# Reshaping an antibody interface against a LytTR-type protein

An arginine on a strand of the target stands out at this site, met by a tyrosine and an aspartate side chain of the starting antibody. The target is an HTH LytTR-type domain-containing protein from Lachnospiraceae, possibly just one domain of it, and the binder is an antibody Fv.

Target sequence: MGQVTLTFVEGEAALEPDEILYIETCRHKNIFHTKERTYSIYRKMDEIEALMEGMEFLRCHQSFLVNMRYIRKISSYVMTLTTGQELSVPKARYREVKRRYAEYLERDKR

Starting design: VH: QVQLVQSGAEVKKPGASVKVSCKASGYTFTDHKIHWVRQAPGQGLEWMGYINPSSGSTKYNEKFRGKATMTSDTSASTAYMELSSLRSDDTAVYYCARPRVGRLSFAYWGQGTTVTVSS VL: DIVMTQSPSTLSASVGDRVTITCKASQDVGYELAWYQQKPGKAPKLLISDVDDLESGVPSRFSGSGSGTEFTLTISSLQPDDFATYFCQQSGGTSMTFGQGTKLEIK

Predicted complex (target, then binder):
Amino acid sequence: MGQVTLTFVEGEAALEPDEILYIETCRHKNIFHTKERTYSIYRKMDEIEALMEGMEFLRCHQSFLVNMRYIRKISSYVMTLTTGQELSVPKARYREVKRRYAEYLERDKR
Amino acid sequence: QVQLVQSGAEVKKPGASVKVSCKASGYTFTDHKIHWVRQAPGQGLEWMGYINPSSGSTKYNEKFRGKATMTSDTSASTAYMELSSLRSDDTAVYYCARPRVGRLSFAYWGQGTTVTVSS
Amino acid sequence: DIVMTQSPSTLSASVGDRVTITCKASQDVGYELAWYQQKPGKAPKLLISDVDDLESGVPSRFSGSGSGTEFTLTISSLQPDDFATYFCQQSGGTSMTFGQGTKLEIK
């Protein structure tokens, strides 16, 4: 995976995809949570999801796009990240989210 | 099978440089970062940094910034780490390692390259 | 950097004993904690990822627990093959760090 270069509120940055933990919608912007710091951008989540295609991100909620590398478990409508954070998974998305994560684990066992 | 094979042992004098290679096989080389880990004689493990072969970008443990230079050759599926201005306290075993998919733990290790720096 | 402190530094035990090695992080690392076994002259071998996820081929007598800043590696019934040095490693911070190691000696 190559770097993702975007113009954030903080300025232009090139991010390593595997250091982006998750992206969350906050009011009118989306926040990239990375290992080092947060970055904010006014682009829509659907557009961000399209940009992250092929980088193993999973849309578990209208407001959350999560790097599957950082998922610890998905149980009882909750996604637990390797940081210990818990994100809500709506009932309507739950089966598909679990299916996508299961496929990720199978494909990446090598 | 994922395999990381490193270059052979090196004996160097202080002030010289050394370039250690790590040839990867059994997976798509550009899909994963190659990390470097140092172990001085009788000591623990120290993470030195990584190279991302897909972009050429690197990250260094600040302790090794200016000492280590990490590069890769995607056509040869090989990562390199060069140590400059060698000192006797650079004597160590140097490992390359790759994380397991879905985790940040090192499932795959090279056999190690012993670098000995002595007058 | 997040400092990882292992205890004890050296542990002597008999075959069949239950052995516990601890690792403390200077900052919260969530569940981003791995355990390695290393024998003399060999590269480290990954035993456990993400606190408690056993690597394929690792005997079930090995287990891990903890979260945040305190973690344990447990060997439920020590075997002769378990003589080695054990390291924890965190990946919760921006740099990865290892514990100083615990040498497990068979009595």

Nothing here is measured: structures and binding outcomes alike are computed predictions.

Binder residues carry HC (heavy chain) or LC (light chain) and are numbered sequentially along each chain; residues without a prefix belong to the target. A script chooses the mutations and applies them to the template, the best design so far. Only a mutant predicted to be better replaces it.

## HC K33S

Would HC K33S strengthen how the binder grips the target?

Result: No, it weakens the predicted grip. This CDR-H1 lysine rests against E16 and D18 and forms salt bridges with D18 and E19. Serine, short and neutral, only grazes D18. New CDR-H3 contacts with Y104 and D108 apparently cannot offset the loss in this template.

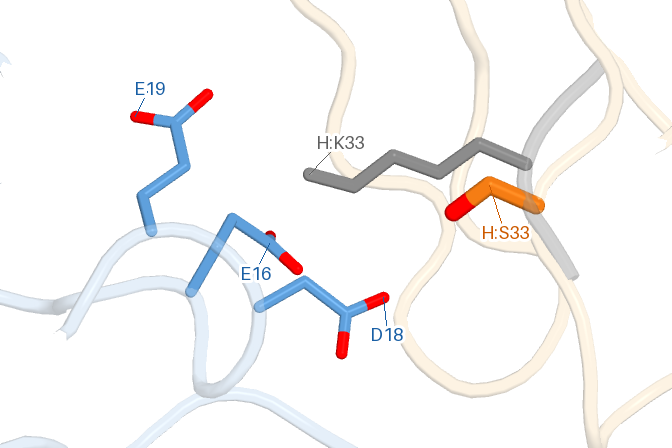
HC K33S is shown with the old side chain gray, the new one orange and target E16, D18 and E19 blue. Here and below, any dashes link polar atoms that lie close in one sampled model; some don't hold up in repeat predictions, and the text doesn't count them.

## HC S57Y + LC E32M + LC T94H

Would HC S57Y + LC E32M + LC T94H be a step backward?

Result: Yes, predicted binding worsens greatly. HC Y57 trades a hydrogen bond to E16 for packing against Q3 and E16. In CDR-L1, LC M32 lies against T82 and T83 but lacks glutamate's salt bridge to K35 and hydrogen bond to T82. LC H94 still meets E36. Packing seems a poor substitute for these polar links.

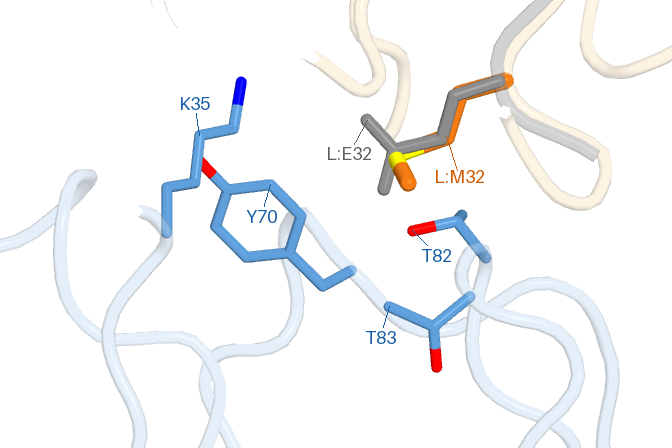
LC E32M is shown with target K35, Y70, T82 and T83.

## HC K59F + HC L104W + LC E32D

Is HC K59F + HC L104W + LC E32D better, worse or the same as the template?

Result: Far worse, by prediction. In the template, HC K59 pairs with E19 and E36, HC L104 leans on Y70, and LC E32 reaches K35 and T82. The mutant cannot be placed reliably, so lost charge, added bulk and a shortened acid all remain possible causes.

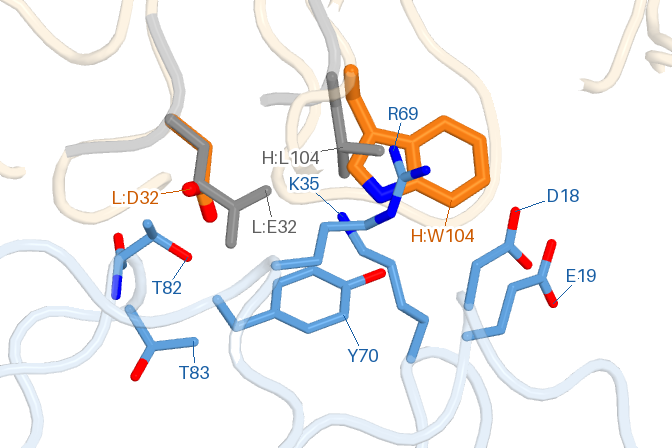
LC E32D + HC L104W is overlaid on the template's pose near target K35, Y70 and T82.

## HC K59E + LC V29L + LC S91W

Does HC K59E + LC V29L + LC S91W show enhanced affinity?

Result: No, predicted affinity is sharply diminished. No dependable bound arrangement emerges. Reversing the charge of HC K59 could repel its former partners, E19 and E36. But the mutant also enlarges LC V29, which skims T82, and LC S91, whose backbone bonds to K35, so crowding is possible too.

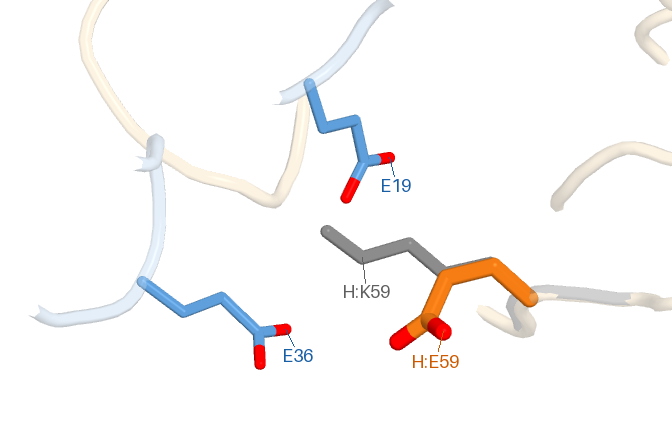
HC K59E is overlaid on the template's pose beside target E19 and E36.

## LC Y31G

How does LC Y31G change affinity for the target?

Result: It is predicted to lower it greatly. This CDR-L1 tyrosine lies against R72 and G84 while its backbone hydrogen-bonds to that of T82. With glycine, the binder's placement becomes uncertain. Removing the ring probably costs packing and may loosen the loop that presents the backbone bond.

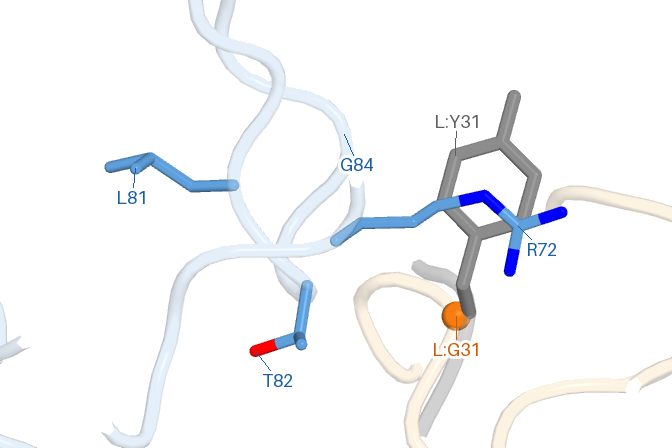
LC Y31G is overlaid on the template's pose with target R72, L81, T82 and G84.

## HC S54W + HC R100Q + HC R103E

Does HC S54W + HC R100Q + HC R103E weaken the interaction?

Result: Yes, the modelled interaction weakens severely. Beforehand, HC S54 bonds to the backbone of M1, HC R100 brushes K109, and HC R103 has no lasting partner. The mutant's contacts cannot be established. Tryptophan may crowd M1, or a less positive CDR-H3 may suit this acid-rich site poorly.

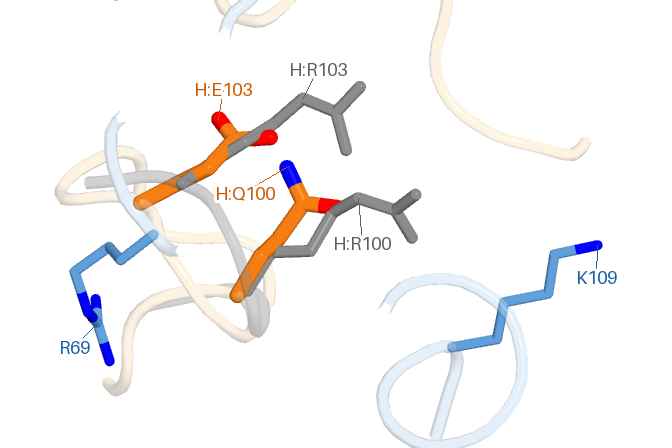
HC R103E + HC R100Q is overlaid on the template's pose near target R69 and K109.

## HC P99Q

Would HC P99Q strengthen the binder's grip?

Result: Yes, it strengthens predicted binding. The CDR-H3 proline makes no consistent target contact, whereas glutamine hydrogen-bonds to R69. Its neutral amide is a natural acceptor for arginine, which plausibly explains the gain, though releasing proline's backbone constraint may also help. This mutant becomes the template.

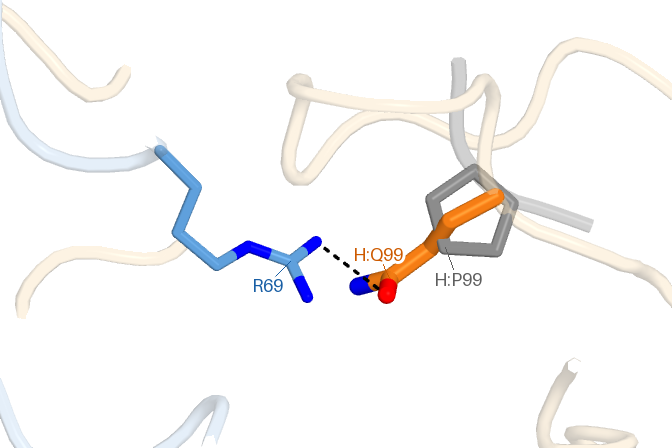
HC P99Q is shown with target R69.

## HC H32Y + HC V101R

Would HC H32Y + HC V101R be a step backward?

Result: No, a predicted step forward. HC V101 rests on D108 and R110; the longer arginine forms a salt bridge with E56 and lies along R107 and D108, despite the like charge of R107. HC position 32 has no stable contact before or after, and the HC Q99 bond to R69 drops out. The salt bridge is a plausible cause, but neither mutation is tested alone. Both enter the template.

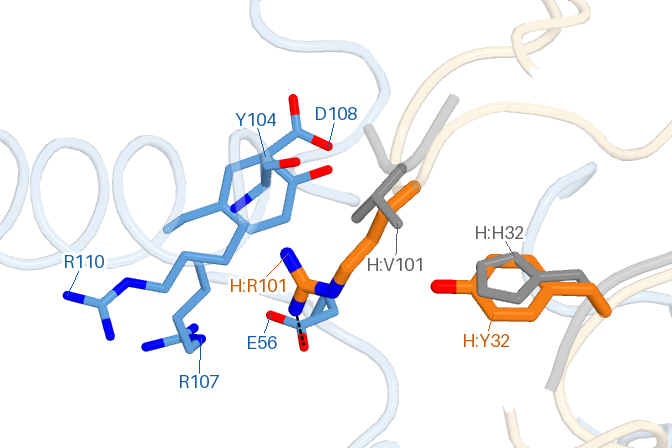
HC V101R + HC H32Y is shown with target E56, Y104, R107, D108 and R110.

## HC N52W

Is HC N52W better, worse or the same for binding?

Result: Much worse, as modelled. The CDR-H2 asparagine hydrogen-bonds to E16 and the backbone of M1. Tryptophan bonds to and presses against E16 but gives up M1, while HC K33 loses its E16 packing and E19 salt bridge. The large ring probably disturbs its neighbours.

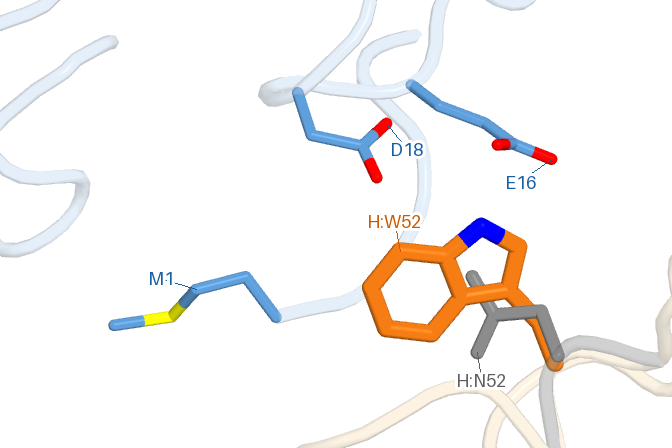
HC N52W is shown with target M1, E16 and D18.

## HC P53T + LC M96Y

Does HC P53T + LC M96Y show enhanced affinity over the template?

Result: No, predicted affinity is comparable. HC position 53 has no regular partner either way, and LC Y96 gains only a glancing touch on K35. LC G93 and LC T94 pick up K35 contacts, while HC S54 and HC R103 lose bonds to the backbones of M1 and R69. These shifts may cancel.

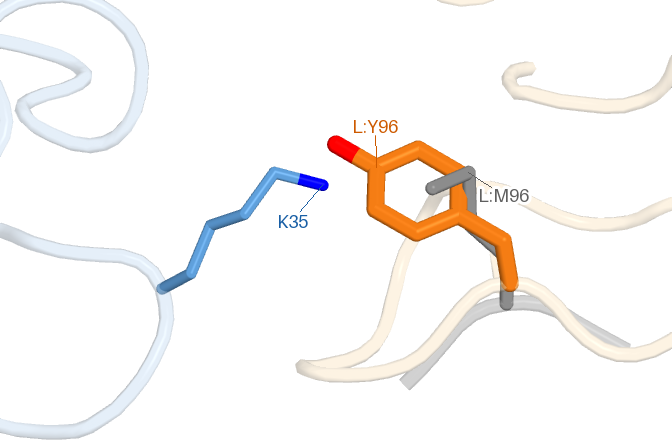
LC M96Y is shown with target K35.

## LC Y31F + LC M96Y

How does LC Y31F + LC M96Y change affinity?

Result: It is expected to leave it about unchanged. LC F31 preserves the packing against R72, T82 and G84 and the backbone bond to T82, while LC Y96 finds no steady partner. Set beside the glycine mutant, this suggests that the ring of LC Y31 matters and its hydroxyl is dispensable.

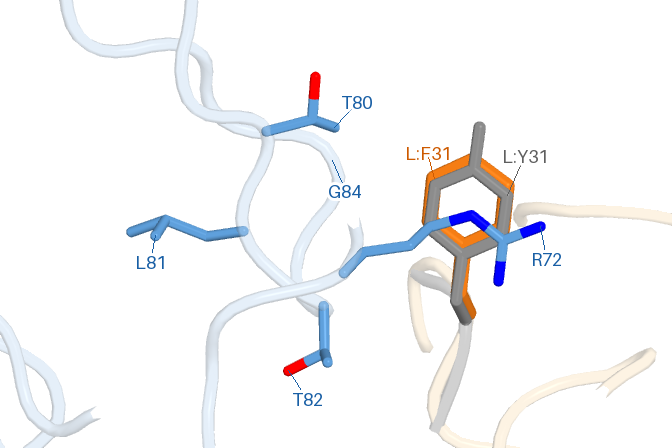
LC Y31F is shown with target R72, T82 and G84.

## HC K33S + LC Y31F + LC T94V

Does HC K33S + LC Y31F + LC T94V weaken the interaction?

Result: No, the computed interaction is essentially unaffected. HC S33 gives up salt bridges to E16, D18 and E19, while LC F31 still meets R72 and G84, and LC V94 meets E36. HC K59 switches from E36 to E19, and HC Q99 regains R69. Such rearrangements may absorb a loss that hurts the starting design.

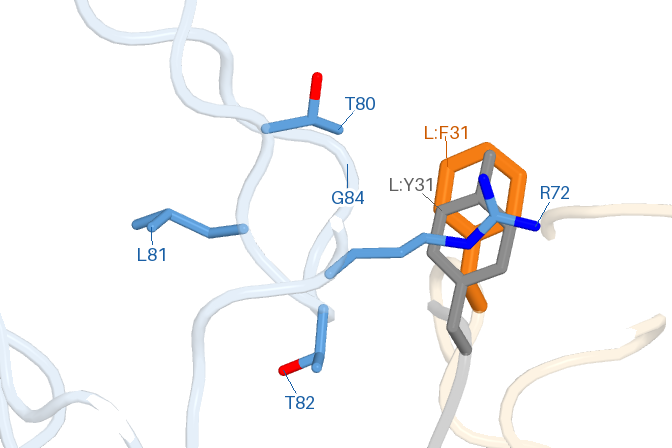
LC Y31F is shown among target R72, T80, L81, T82 and G84.

## HC L104K + LC E32V

Would HC L104K + LC E32V strengthen the grip on the target?

Result: No, the predicted grip is far weaker. Where leucine skims K35 and Y70, HC K104 rests on Y70 and pairs with D18, but brings positive charge near K35. LC V32 meanwhile loses the K35 salt bridge and T82 hydrogen bond. K35 thus exchanges an attractive neighbour for a repulsive one, a likely penalty.

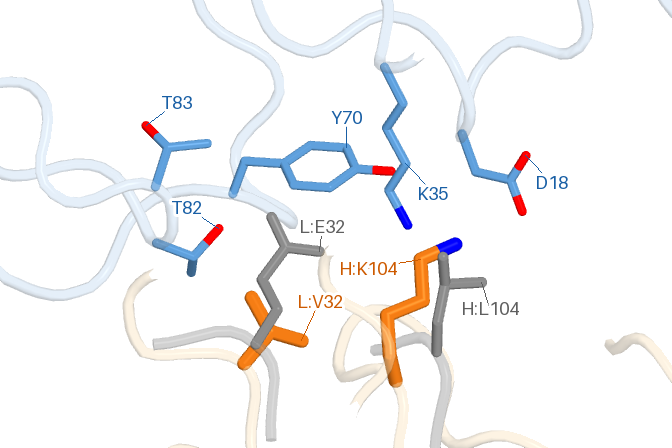
HC L104K + LC E32V is shown with target D18, K35, Y70 and T82.

## HC K33S + HC N52S + LC Y31F

Would HC K33S + HC N52S + LC Y31F be a step backward?

Result: Yes, predicted binding worsens. HC S33 again sheds lysine's salt bridges, and HC S52 loses asparagine's bonds to M1 and E16. LC F31 keeps most of its contacts. Since HC K33S + LC Y31F is tolerated alongside LC T94V, suspicion falls on HC N52S, although HC S55 steps in to bond with E16.

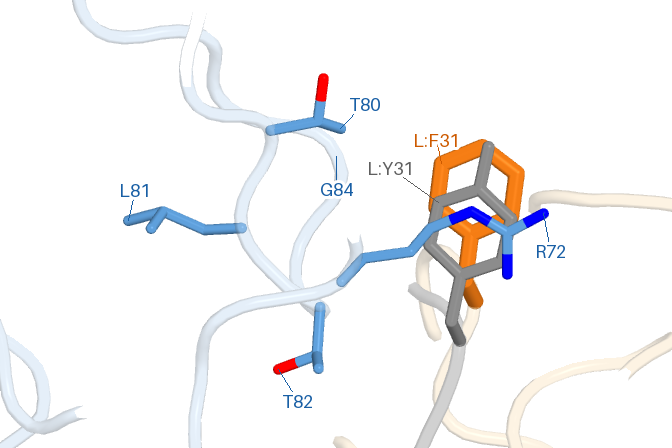
LC Y31F is shown beside target R72, T82 and G84.

## HC D31T + LC E32P + LC D50I

Is HC D31T + LC E32P + LC D50I better, worse or the same as the template?

Result: Far worse in predicted binding. LC P32 still touches T82 but loses the hydrogen bond to it and the K35 salt bridge. LC I50 replaces a backbone hydrogen bond to R72 with packing, and HC T31 loses a faint M1 contact. Losing LC E32 again accompanies a steep fall, though never as a lone mutation.

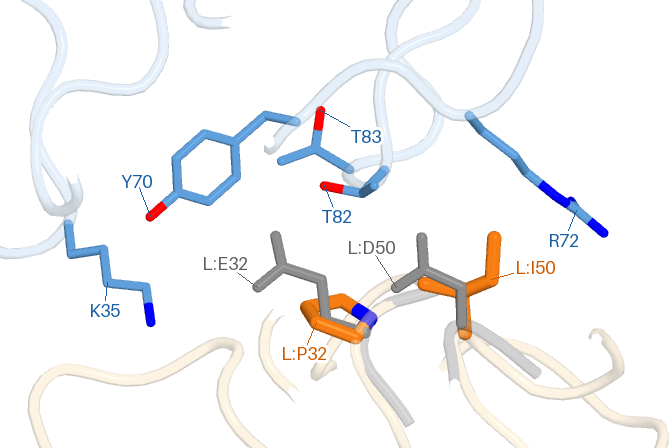
LC E32P + LC D50I is shown with target K35, R72 and T82.

## HC D31R + LC D52Y

Does HC D31R + LC D52Y show enhanced affinity?

Result: No, computed affinity is diminished. HC position 31 only brushes M1 with either residue. In CDR-L2, LC D52 forms a salt bridge with R72, whereas tyrosine merely lies against it. The lost charge pairing is the likelier cause.

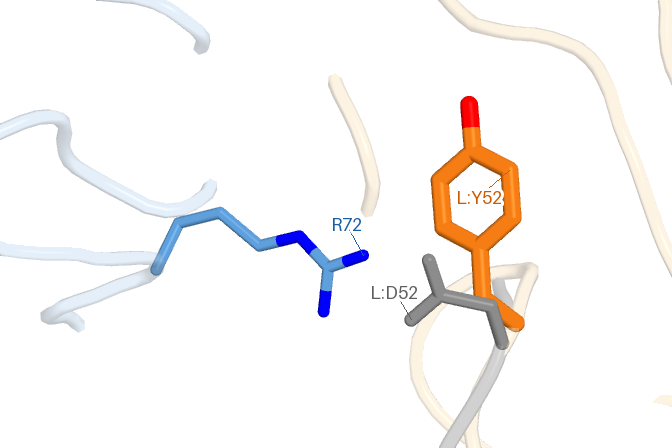
LC D52Y is shown with target R72.

## HC K33S + HC S105G + LC Y31F

How does HC K33S + HC S105G + LC Y31F change affinity?

Result: It is predicted to raise it. HC S33 now hydrogen-bonds to D18 in place of lysine's salt bridges, HC K59 pairs with E19, and HC N52 settles against E16 while releasing M1. LC F31 retains tyrosine's contacts. HC position 105 has no persistent contact either way, so contacts do not explain its role; glycine may let CDR-H3 relax. The mutations enter the template together.

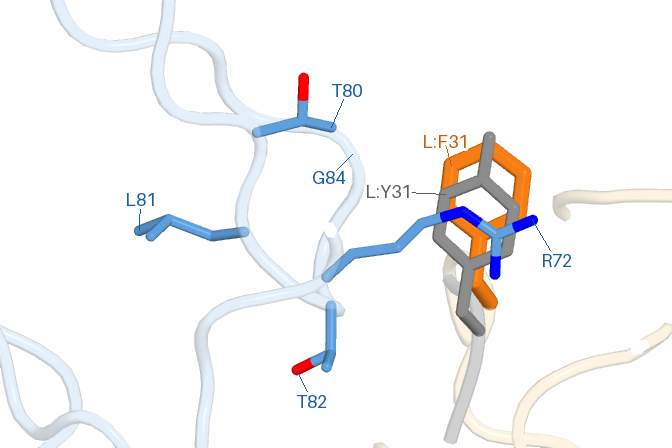
LC Y31F is shown with target R72, L81, T82 and G84.

## HC N52R + LC F31G

Does HC N52R + LC F31G weaken the interaction?

Result: Yes, the predicted interaction weakens drastically. The mutations remove the amide that bonds to E16 and the ring that covers R72, T82 and G84, and no trustworthy complex forms in the model. Earlier single mutants at these positions suggest that either change could hurt.

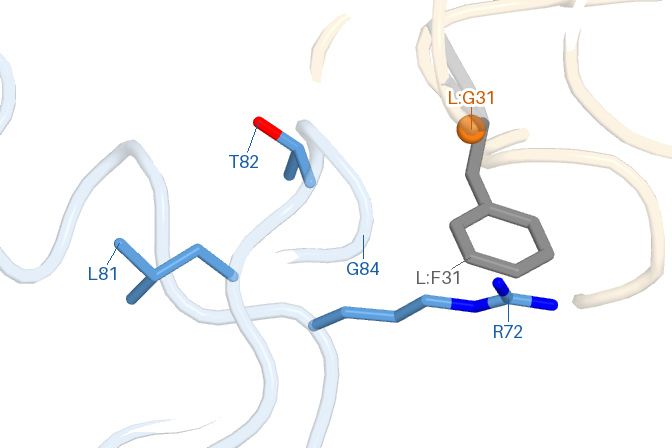
LC F31G is overlaid on the template's pose with target R72, L81, T82 and G84.

## The final design

The best design overall carries HC H32Y + HC K33S + HC P99Q + HC V101R + HC S105G + LC Y31F. It is predicted to bind far better than the start, with a confidently modelled interface.

Final sequence: VH: QVQLVQSGAEVKKPGASVKVSCKASGYTFTDYSIHWVRQAPGQGLEWMGYINPSSGSTKYNEKFRGKATMTSDTSASTAYMELSSLRSDDTAVYYCARQRRGRLGFAYWGQGTTVTVSS VL: DIVMTQSPSTLSASVGDRVTITCKASQDVGFELAWYQQKPGKAPKLLISDVDDLESGVPSRFSGSGSGTEFTLTISSLQPDDFATYFCQQSGGTSMTFGQGTKLEIK

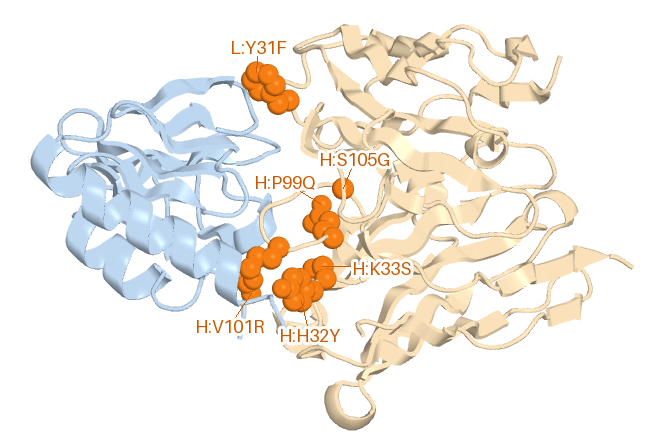
The whole complex shows the target pale blue, the binder pale orange and the side chains that differ from the start as orange spheres.

## What this target wants

On the light chain, the predictions favor an aromatic ring at LC 31 against R72, T82 and G84, with phenylalanine or tyrosine both serving. Combined mutants also support keeping acids opposite the target's bases: LC E32 for K35 and LC D52 for R72.

In CDR-H3, they favor glutamine at HC 99 for R69. They also favor HC R101, reaching E56, together with HC Y32, which bonds to D108 in the final model. Around E16, D18 and E19, the preferred partners are polar: HC N52, HC S57, HC Y50 and positively charged HC K59. Serine at HC 33 depends on context, and is part of a gain only alongside HC G105 and LC F31.

The predictions argue most directly against glycine at LC 31 and bulk at HC 52. More tentatively, they disfavor trading the light chain's salt bridges for packing alone, or placing like charges beside K35, E19 or E36.